Mutating a minibinder against UniProt B1L550

The target was the protein with UniProt accession B1L550.

Target sequence: MRLPEELLERARDIHSEAPSHRIKLDRVGSFGLKVPVEFKGFLLLAEADVWVSLPEGRRGVDLSRQVEAIYELSNPPKDPFSLCREAAISLLEKLNYADSSGVSIRFDAPLQDGESLKYYGVEISSIASDEIINKIRVEILGMTACPCTAELIRAYKSSEIAATHTQRSLGILEVSTKAEHPDPDKLASIIERAMSSPLRTYTKRPDEGGLVIRSLSNARLAEDVVREMIHLFLEEFGHLPEDTHILAAVRSMESVHMHDIYAERSFSLDEIRKEISSH

Starting binder sequence: GEIRVTVEIEKDGKRIRFEYTFTSPEELEKALKEIERIIRRYGADRVRITVEASSEEEAERLADELRELAERLGYDEIEVTREGNRFTVEAERE

Predicted structure:
């Protein structure tokens, strides 16, 4: 059933009225939208949130326009990064009373792993006002091997036993910048290279043995995994604006403990360069 | 090397500024297509694109490309200023 369009002339426009309480709102949006995206030849189902600010003198947001803004741009499916940035700008055009808009898009990205695939987590956002701030968070699992236990066991029976505990560790890189979003595969690669070894979807026994030997040969403290991530990030992304903010972190699910270990550093490019050059 | 692009778009007095930083020609081509889509969909009255190219030869070529882009988008007042590796394209329409 479709109601007559003429009724729009007789009905109050509730959204454009002043509210009883003149209080601005920071985020009014539509959250949990399912959108198709194309990433490196894959058609993926992503989850998106869209929002705008609402000034104190306006009662409501036209929520259907928010949904239209992102769905118009998602058909046909396209690159999620372009979609994110373009939708944030489109929201400000469509909802011209807003001072700011935001879009976030979440998906699992495929990564080649020998003859198969593995996946890592990606969340991107774009927040638009008189400027645009782009943020990306990448999470991927790797293997870490404890160097302290390895050294103790070596000292105990140096030629008979080569052992230490290994565990899965979650590596995190989060980047907030005025430039476009960094390539998530490069961020995931930085995290994996900082670990003792990557995780595989599957291995056969000779390959598994090699993976374990690699991890023992590249044993690292969680603290040093974070330091290596920062070093590798600066090599790859040192060209980003100086006020770019980064968070590098590892959560290690230590196989010999009932609890996890966590290490983290946040910094701007300007800040970390000064810190490194002073030593 | 490194190429920096800053875009300012304006419609009805509301201005948005955004930027790109690249190290490859593939990234630049993709960014220019995205910039064109943004300008067209936003319906901007005024656009300013500032580019710091990696060489003077690249700046000259890109300045020509961006002038043509502004013409395709229907702008009738287009001004390009260039100094060495850097140029600015300013475009307006009524």
């Amino acid at each position: 059933m479709r109601l007559p369009e003429e009724l729009l002339e007789r009905a109050r426009d509730i959204h454009s009225e002043a509210p009883s309480h003149r209080i601005k709102l920071d985020r009014v949006g539509s959250f949990g939208l399912k959108v198709p995206v194309e990433f490196k030849g894959f058609l993926l189902l992503a989850e998106a949130d869209v929002w705008v600010s609402l000034p104190e003198g306006r009662r409501g947001v036209d929520l259907s326009r928010q949904v239209e803004a992102i769905y118009e741009l998602s058909n046909p499916p396209k690159d999620p990064f372009s979609l994110c940035r373009e939708a944030a700008i489109s929201l400000l055009e469509k909802l011209n009373y807003a001072d700011s808009s935001g879009v976030s898009i979440r998906f699992d990205a495929p990564l080649q792993d020998g003859e198969s695939l593995k996946y890592y987590g990606v969340e991107i956002s774009s927040i638009a006002s008189d400027e645009i701030i782009n943020k990306i968070r990448v999470e991927i699992l790797g293997m870490t091997a404890c160097p302290c236990t390895a050294e103790l066991i070596r000292a105990y029976k140096s030629s008979e036993i080569a052992a230490t505990h290994t565990q899965r560790s979650l590596g995190i890189l989060e980047v907030s910048t005025k430039a476009e979003h960094p390539d998530p595969d490069k961020l995931a690669s930085i995290i994996e290279r900082a670990m003792s070894s990557p995780l595989r979807t599957y291995t056969k026994r000779p390959d598994e043995g090699g993976l374990v030997i690699r991890s023992l040969s590249n044993a690292r403290l969680a603290e040093d995994v974070v330091r290596e991530m920062i070093h590798l990030f600066l090599e790859e992304f040192g060209h980003l604006p100086e006020d770019t903010h980064i968070l590098a972190a590892v959560r290690s699910m230590e196989s010999v403990h009932m609890h996890d270990i966590y290490a983290e550093r946040s910094f701007s490019l300007d800040e970390i360069r000064k810190e490194i050059s002073s030593h | 090397g490194e190429i920096r692009v800053t875009v300012e778009i304006e419609k009805d007095g509301k201005r948005i500024r955004f930027e790109y930083t690249f190290t490859s020609p593939e990234e630049l081509e993709k960014a220019l297509k995205e910039i064109e889509r943004i300008i067209r969909r936003y319906g901007a009255d005024r656009v300013r694109i500032t580019v710091e190219a990696s060489s003077e030869e690249e700046a000259e070529r890109l300045a020509d490309e961006l002038r043509e882009l502004a013409e395709r988008l229907g702008y009738d007042e287009i001004e390009v200023t260039r100094e060495g590796n850097r140029f600015t394209v300013e475009a307006e329409r009524e």

All structures were predicted, and the binding outcomes were computed from them rather than measured.

The first candidate changed the binder's tyrosine 42 to alanine and gave a large predicted loss of binding. Tyr42, on the first helix, had rested against the target's Ile89 and Glu93, whereas alanine hardly reached Glu93. The binder's Lys11 also lost its salt bridge to that glutamate. Removing the ring probably left this patch of target helix poorly covered, and the starting design remained the parent.

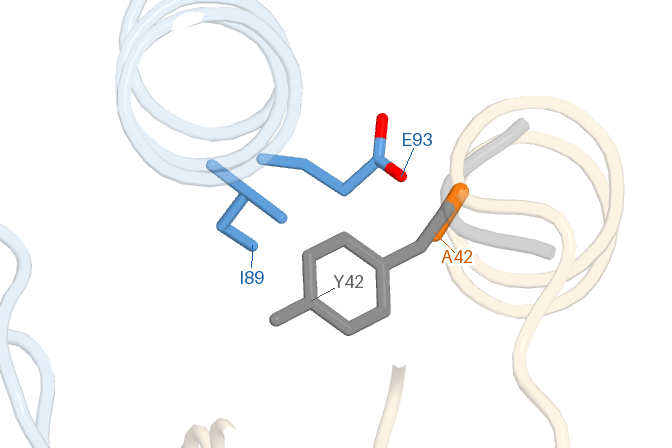
Tyrosine 42 to alanine, with the old side chain in gray, the new one in orange and the target's Ile89 and Glu93 in blue. The close-ups each come from a single predicted structure, whose polar contacts are dashed; some don't hold up in repeat predictions, and the text doesn't count them.

Mutating glutamate 19 to methionine, on the binder's second strand, was predicted to improve binding. Glutamate had touched only the target's Lys178, while methionine also reached Ala179 and Pro241 and formed a backbone hydrogen bond with Glu180. A flexible, nonpolar side chain plausibly suited these neighbors better than a charged one. This candidate became the parent.

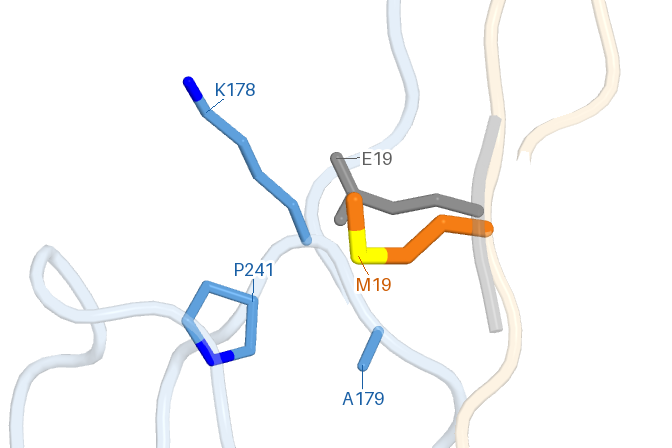
Glutamate 19 to methionine, beside the target's Lys178, Ala179 and Pro241.

The next candidate combined methionine 19 to leucine, threonine 21 to arginine and tyrosine 42 to phenylalanine, and left predicted binding about the same. Leu19 gave up the target's Pro241 and the backbone bond to Glu180. Further along the strand, Arg21 picked up Pro241 and bonded to the target's backbone at His239, while Phe42 kept the tyrosine's partners. Gains and losses may have cancelled, and the parent was retained.

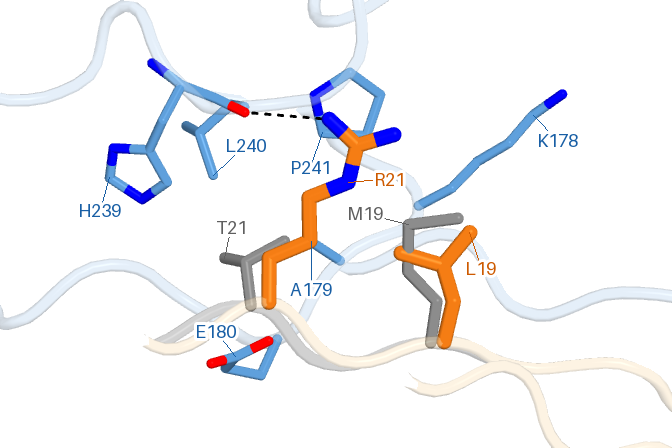
Methionine 19 to leucine and threonine 21 to arginine, with the target's Lys178 to Glu180 and His239 to Pro241.

Changing methionine 19 to glutamate together with tyrosine 42 to leucine was expected to reduce affinity sharply, and both were dropped. Glutamate surrendered the contacts that methionine had added. Leu42 still touched the target's Ile89 and Glu93, but the binder's Lys11 again lost its salt bridge. Since this loss exceeded the earlier gain at position 19, leucine was probably also a poor substitute for the ring.

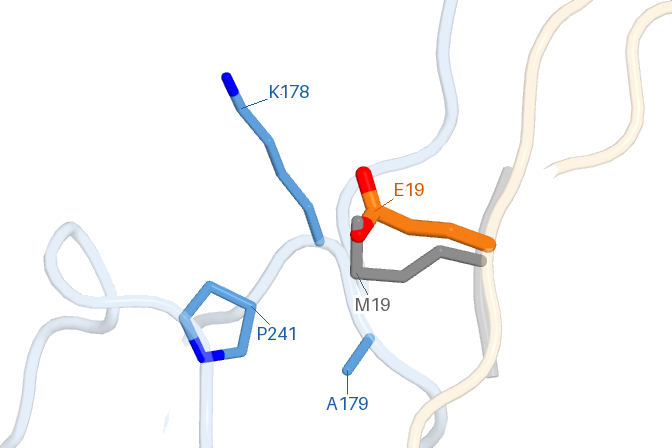
Methionine 19 to glutamate, near the target's Lys178, Ala179 and Pro241.

Pairing lysine 14 to arginine with tyrosine 42 to phenylalanine produced a predicted gain. On the second strand, Arg14 preserved the hydrogen bonds to the target's backbone at Asn96 and Ala98 and also lay against Leu92. Phe42 held the same partners as tyrosine, so the hydroxyl seemed dispensable. Arginine's broad, flat tip may have added useful packing, although neither mutation was tested alone. Both were carried forward.

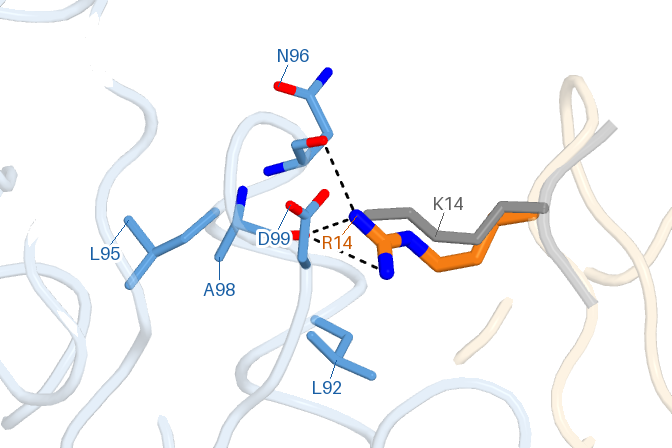
Lysine 14 to arginine, among the target's Leu92, Asn96 and Ala98.

Methionine 19 to leucine, this time with glutamate 27 to lysine, made no appreciable difference to predicted binding. The shorter leucine again missed the target's Pro241 but kept the backbone bond to Glu180. Position 27, on the first helix, had lacked a stable partner, and lysine there approached the like charge of the target's Lys186. Both mutations seemed tolerated, but neither was kept.

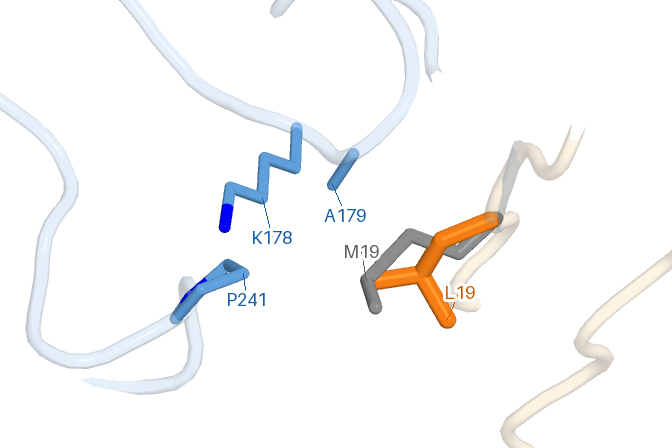
Methionine 19 to leucine, alongside the target's Lys178, Ala179 and Pro241.

A candidate carrying glutamate 2 to serine, arginine 15 to histidine and glutamate 34 to tyrosine was predicted to impair binding severely and was discarded. In the parent, the loop residue Glu2 had touched the target's His239, and Arg15 on the second strand had grazed its Ser129 and Asp130. From the binder's helix, Glu34 had hydrogen-bonded to the target's Ser82 and formed a salt bridge with Arg85, despite lying against the like-charged Glu86. Losing those bonds was a plausible cause, but the mutant could not be placed reliably on the target, and no single mutation could be blamed.

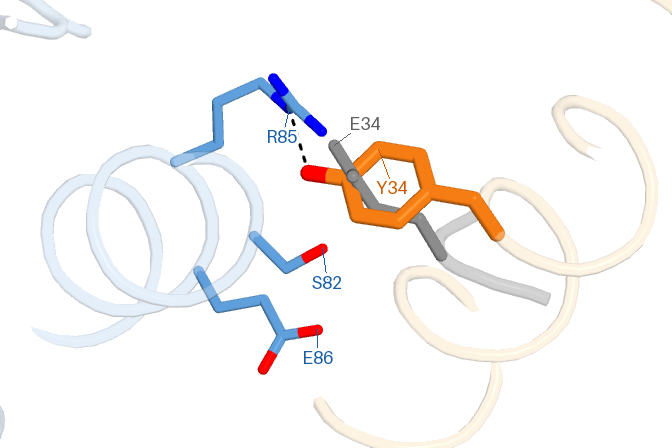
Glutamate 34 to tyrosine, with the target's Ser82, Arg85 and Glu86.

Expected affinity held steady on changing arginine 41 to methionine, in the first helix. Arginine had formed a salt bridge with the target's Glu72 and leaned on Leu73. Methionine kept Leu73 and added Glu86, Ile89 and Ser90, apparently trading the charge pair for packing of similar worth. The parent kept Arg41.

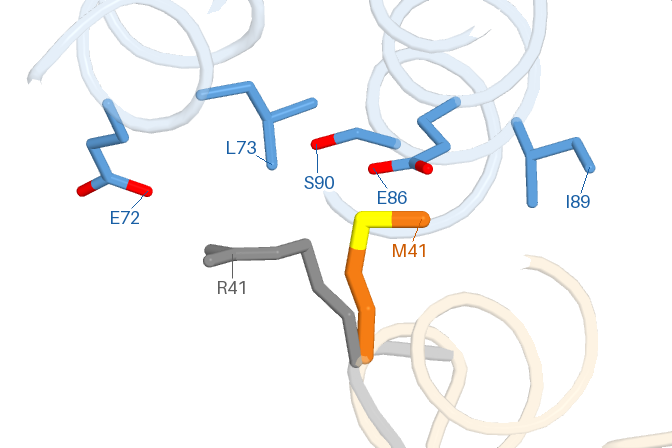
Arginine 41 to methionine, amid the target's Glu72, Leu73, Glu86, Ile89 and Ser90.

Together, valine 5 to isoleucine, threonine 21 to valine and arginine 41 to leucine were predicted to be neutral, and none was adopted. Position 5, on the first strand, had no lasting target contact with either side chain. Val21 retained the backbone bond to the target's Glu180 and met Ala179 and His239. Leu41 exchanged the Glu72 salt bridge for contact with the target's Glu86, perhaps another even trade.

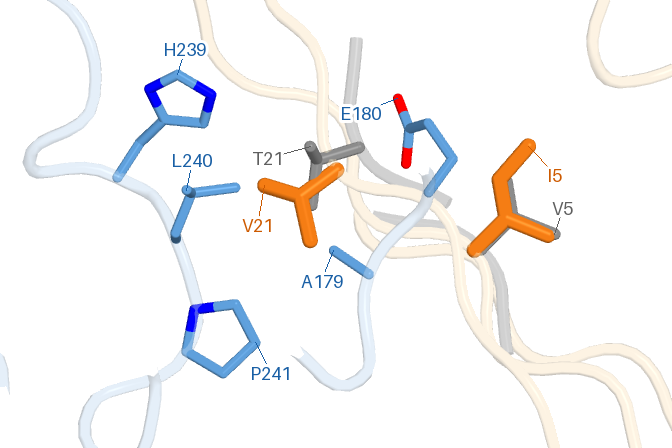
Threonine 21 to valine and valine 5 to isoleucine, with the target's Ala179, Glu180 and His239.

Mutating alanine 31 to tyrosine brought a slight predicted gain. Alanine, on the first helix, had made no consistent contact, whereas tyrosine reached the target's Glu180. The larger side chain probably bridged a gap and buried a little more surface. This candidate became the parent.

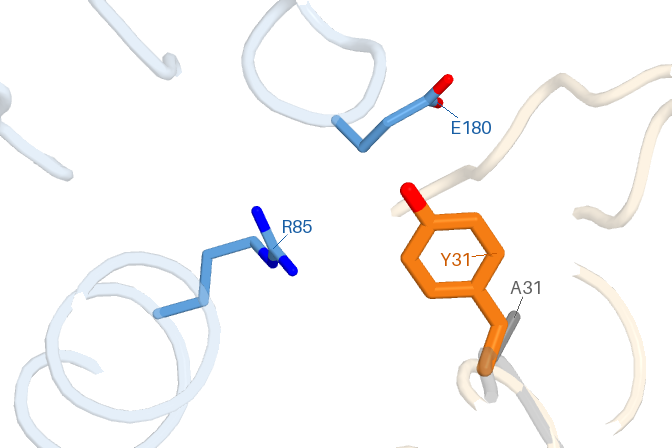
Alanine 31 to tyrosine, near the target's Arg85 and Glu180.

On its own, threonine 21 to valine left expected affinity essentially unchanged. The threonine side chain had hydrogen-bonded to the target's Glu180 and His239. Valine could not, but it kept the backbone bond, stayed against His239 and added Ala179. The hydroxyl therefore appeared to offer little net benefit, though threonine stayed in the parent.

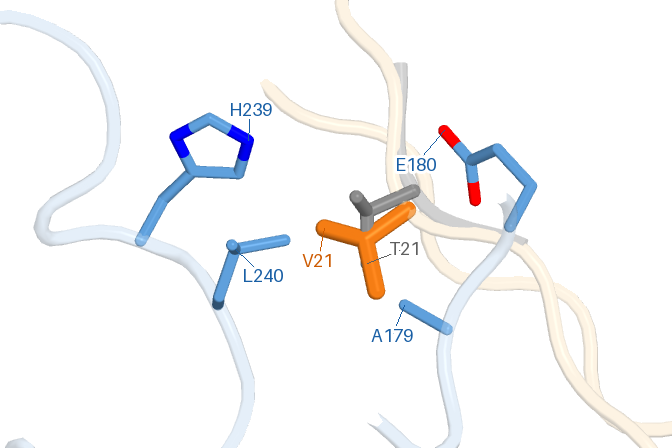
Threonine 21 to valine, beside the target's Ala179, Glu180 and His239.

Changing phenylalanine 42 to tryptophan was predicted to impair binding, so phenylalanine stayed. The larger ring added the target's Leu92 to its contacts with Ile89 and Glu93. However, the binder's Arg14 swapped its packing against Leu92 for a backbone-directed hydrogen bond and lost its bond to Asn96, while the binder's Ile16 parted from the target's Ile132. Tryptophan may have crowded the neighboring strand.

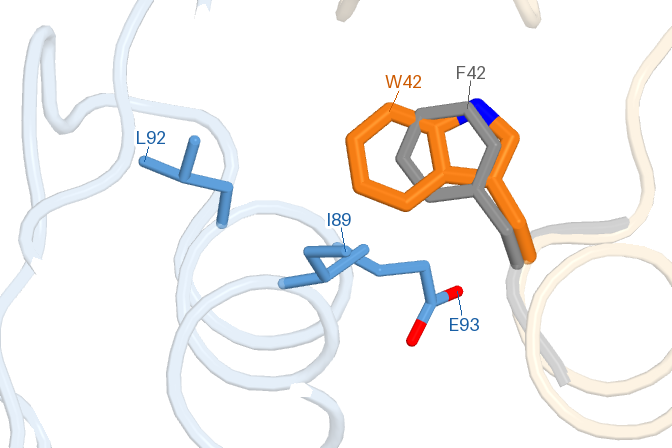
Phenylalanine 42 to tryptophan, with the target's Ile89, Leu92 and Glu93.

The charge reversal lysine 33 to glutamate had no clear effect on predicted binding and was not kept. Neither side chain at this first-helix position engaged the target consistently, which probably explained the indifference to charge.

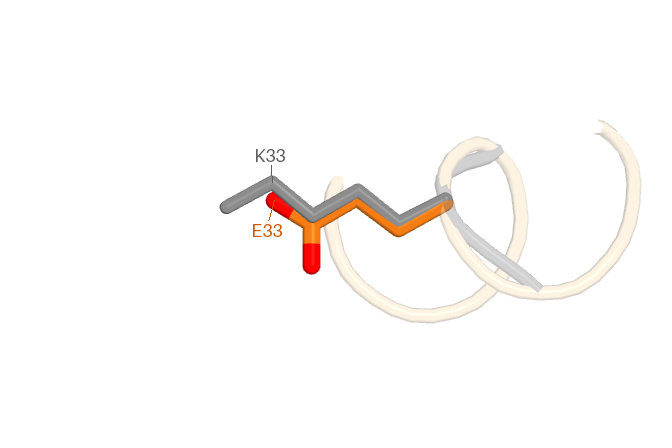
Lysine 33 to glutamate, with no target residue near enough to be shown.

Combining phenylalanine 18 to leucine with phenylalanine 42 to tyrosine was expected to reduce affinity, and the parent stood. Leu18, on the second strand, still met the target's Ile89 and Ile132, and Tyr42 still met Ile89 and Glu93, so their own contacts did not explain the result. Nearby, the binder's Ile16 lost the target's Ile132, and its Met19 lost Lys178 and Ala179. The smaller leucine may have supported the strand less well, but the restored hydroxyl could also have contributed.

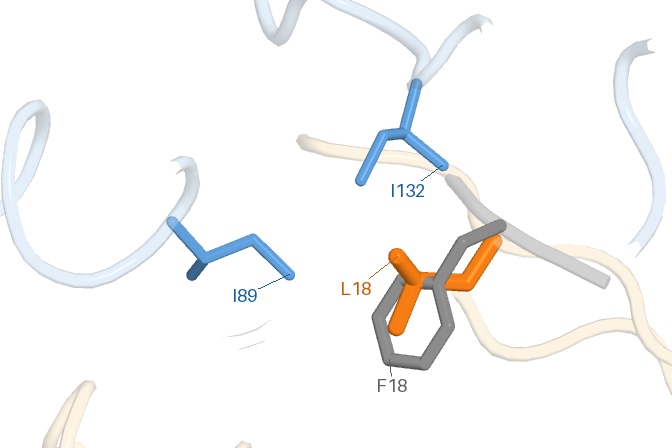
Phenylalanine 18 to leucine, next to the target's Ile89 and Ile132.

With glutamate 27 to lysine and arginine 41 to leucine, predicted binding stayed level, and neither was adopted. Lys27 only brushed the target's Asp183. Leu41 again lay against the target's Leu73 and Glu86 without the bridge to Glu72, which suggested that packing could stand in for that charge pair.

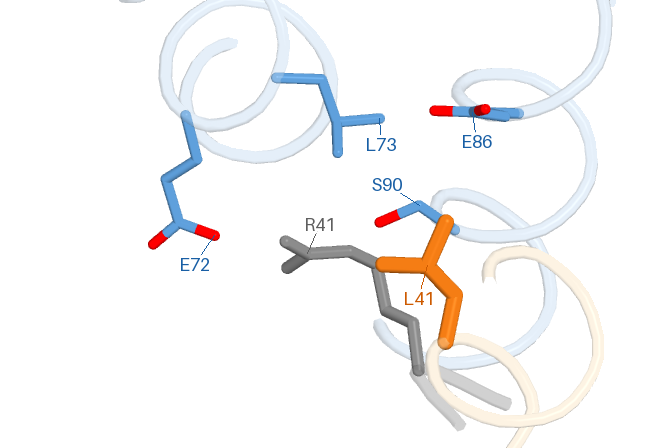
Arginine 41 to leucine, among the target's Glu72, Leu73, Glu86 and Ser90.

The best design overall carried lysine 14 to arginine, glutamate 19 to methionine, alanine 31 to tyrosine and tyrosine 42 to phenylalanine. It showed a large predicted gain over the start, with a confidently modelled interface.

Final binder sequence: GEIRVTVEIEKDGRRIRFMYTFTSPEELEKYLKEIERIIRRFGADRVRITVEASSEEEAERLADELRELAERLGYDEIEVTREGNRFTVEAERE

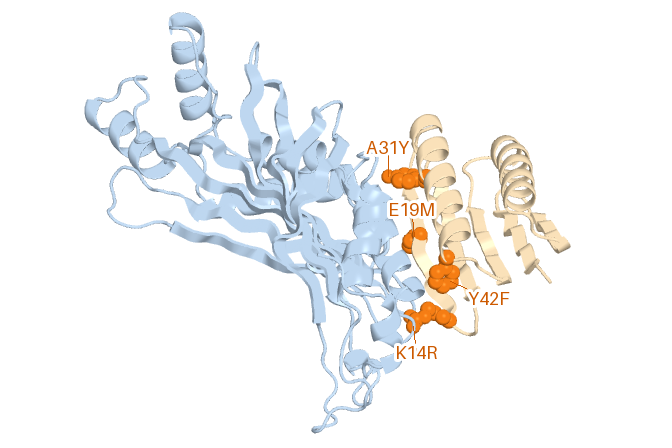
The final complex, with the target in pale blue, the binder in pale orange and the mutated side chains as orange spheres.

For this target, the predictions favored a binder that engaged through a strand and a helix. Along the strand, Arg17 paired with the target's backbone at Asp130 and Ile132, flanked by hydrophobic Ile16 and Phe18. Position 19 did best with a nonpolar side chain, methionine or apparently leucine, and Arg14 supplied a long hydrogen-bond donor to the target's loop at Asn96.

On the helix, the predictions favored a single aromatic ring at position 42 and, modestly, tyrosine at 31. Ile38 also covered the target's Ile89, while Lys30, Glu34 and Arg37 paired with its Asp79, Arg85 and Glu86, though these were never tested singly. Binder positions 21 and 41 accepted polar or nonpolar side chains, and 27 and 33 tolerated either charge. The choices to avoid were alanine or tryptophan at 42 and glutamate at 19 and, less certainly because they came with other mutations, leucine at 18 or 42 and tyrosine at 34.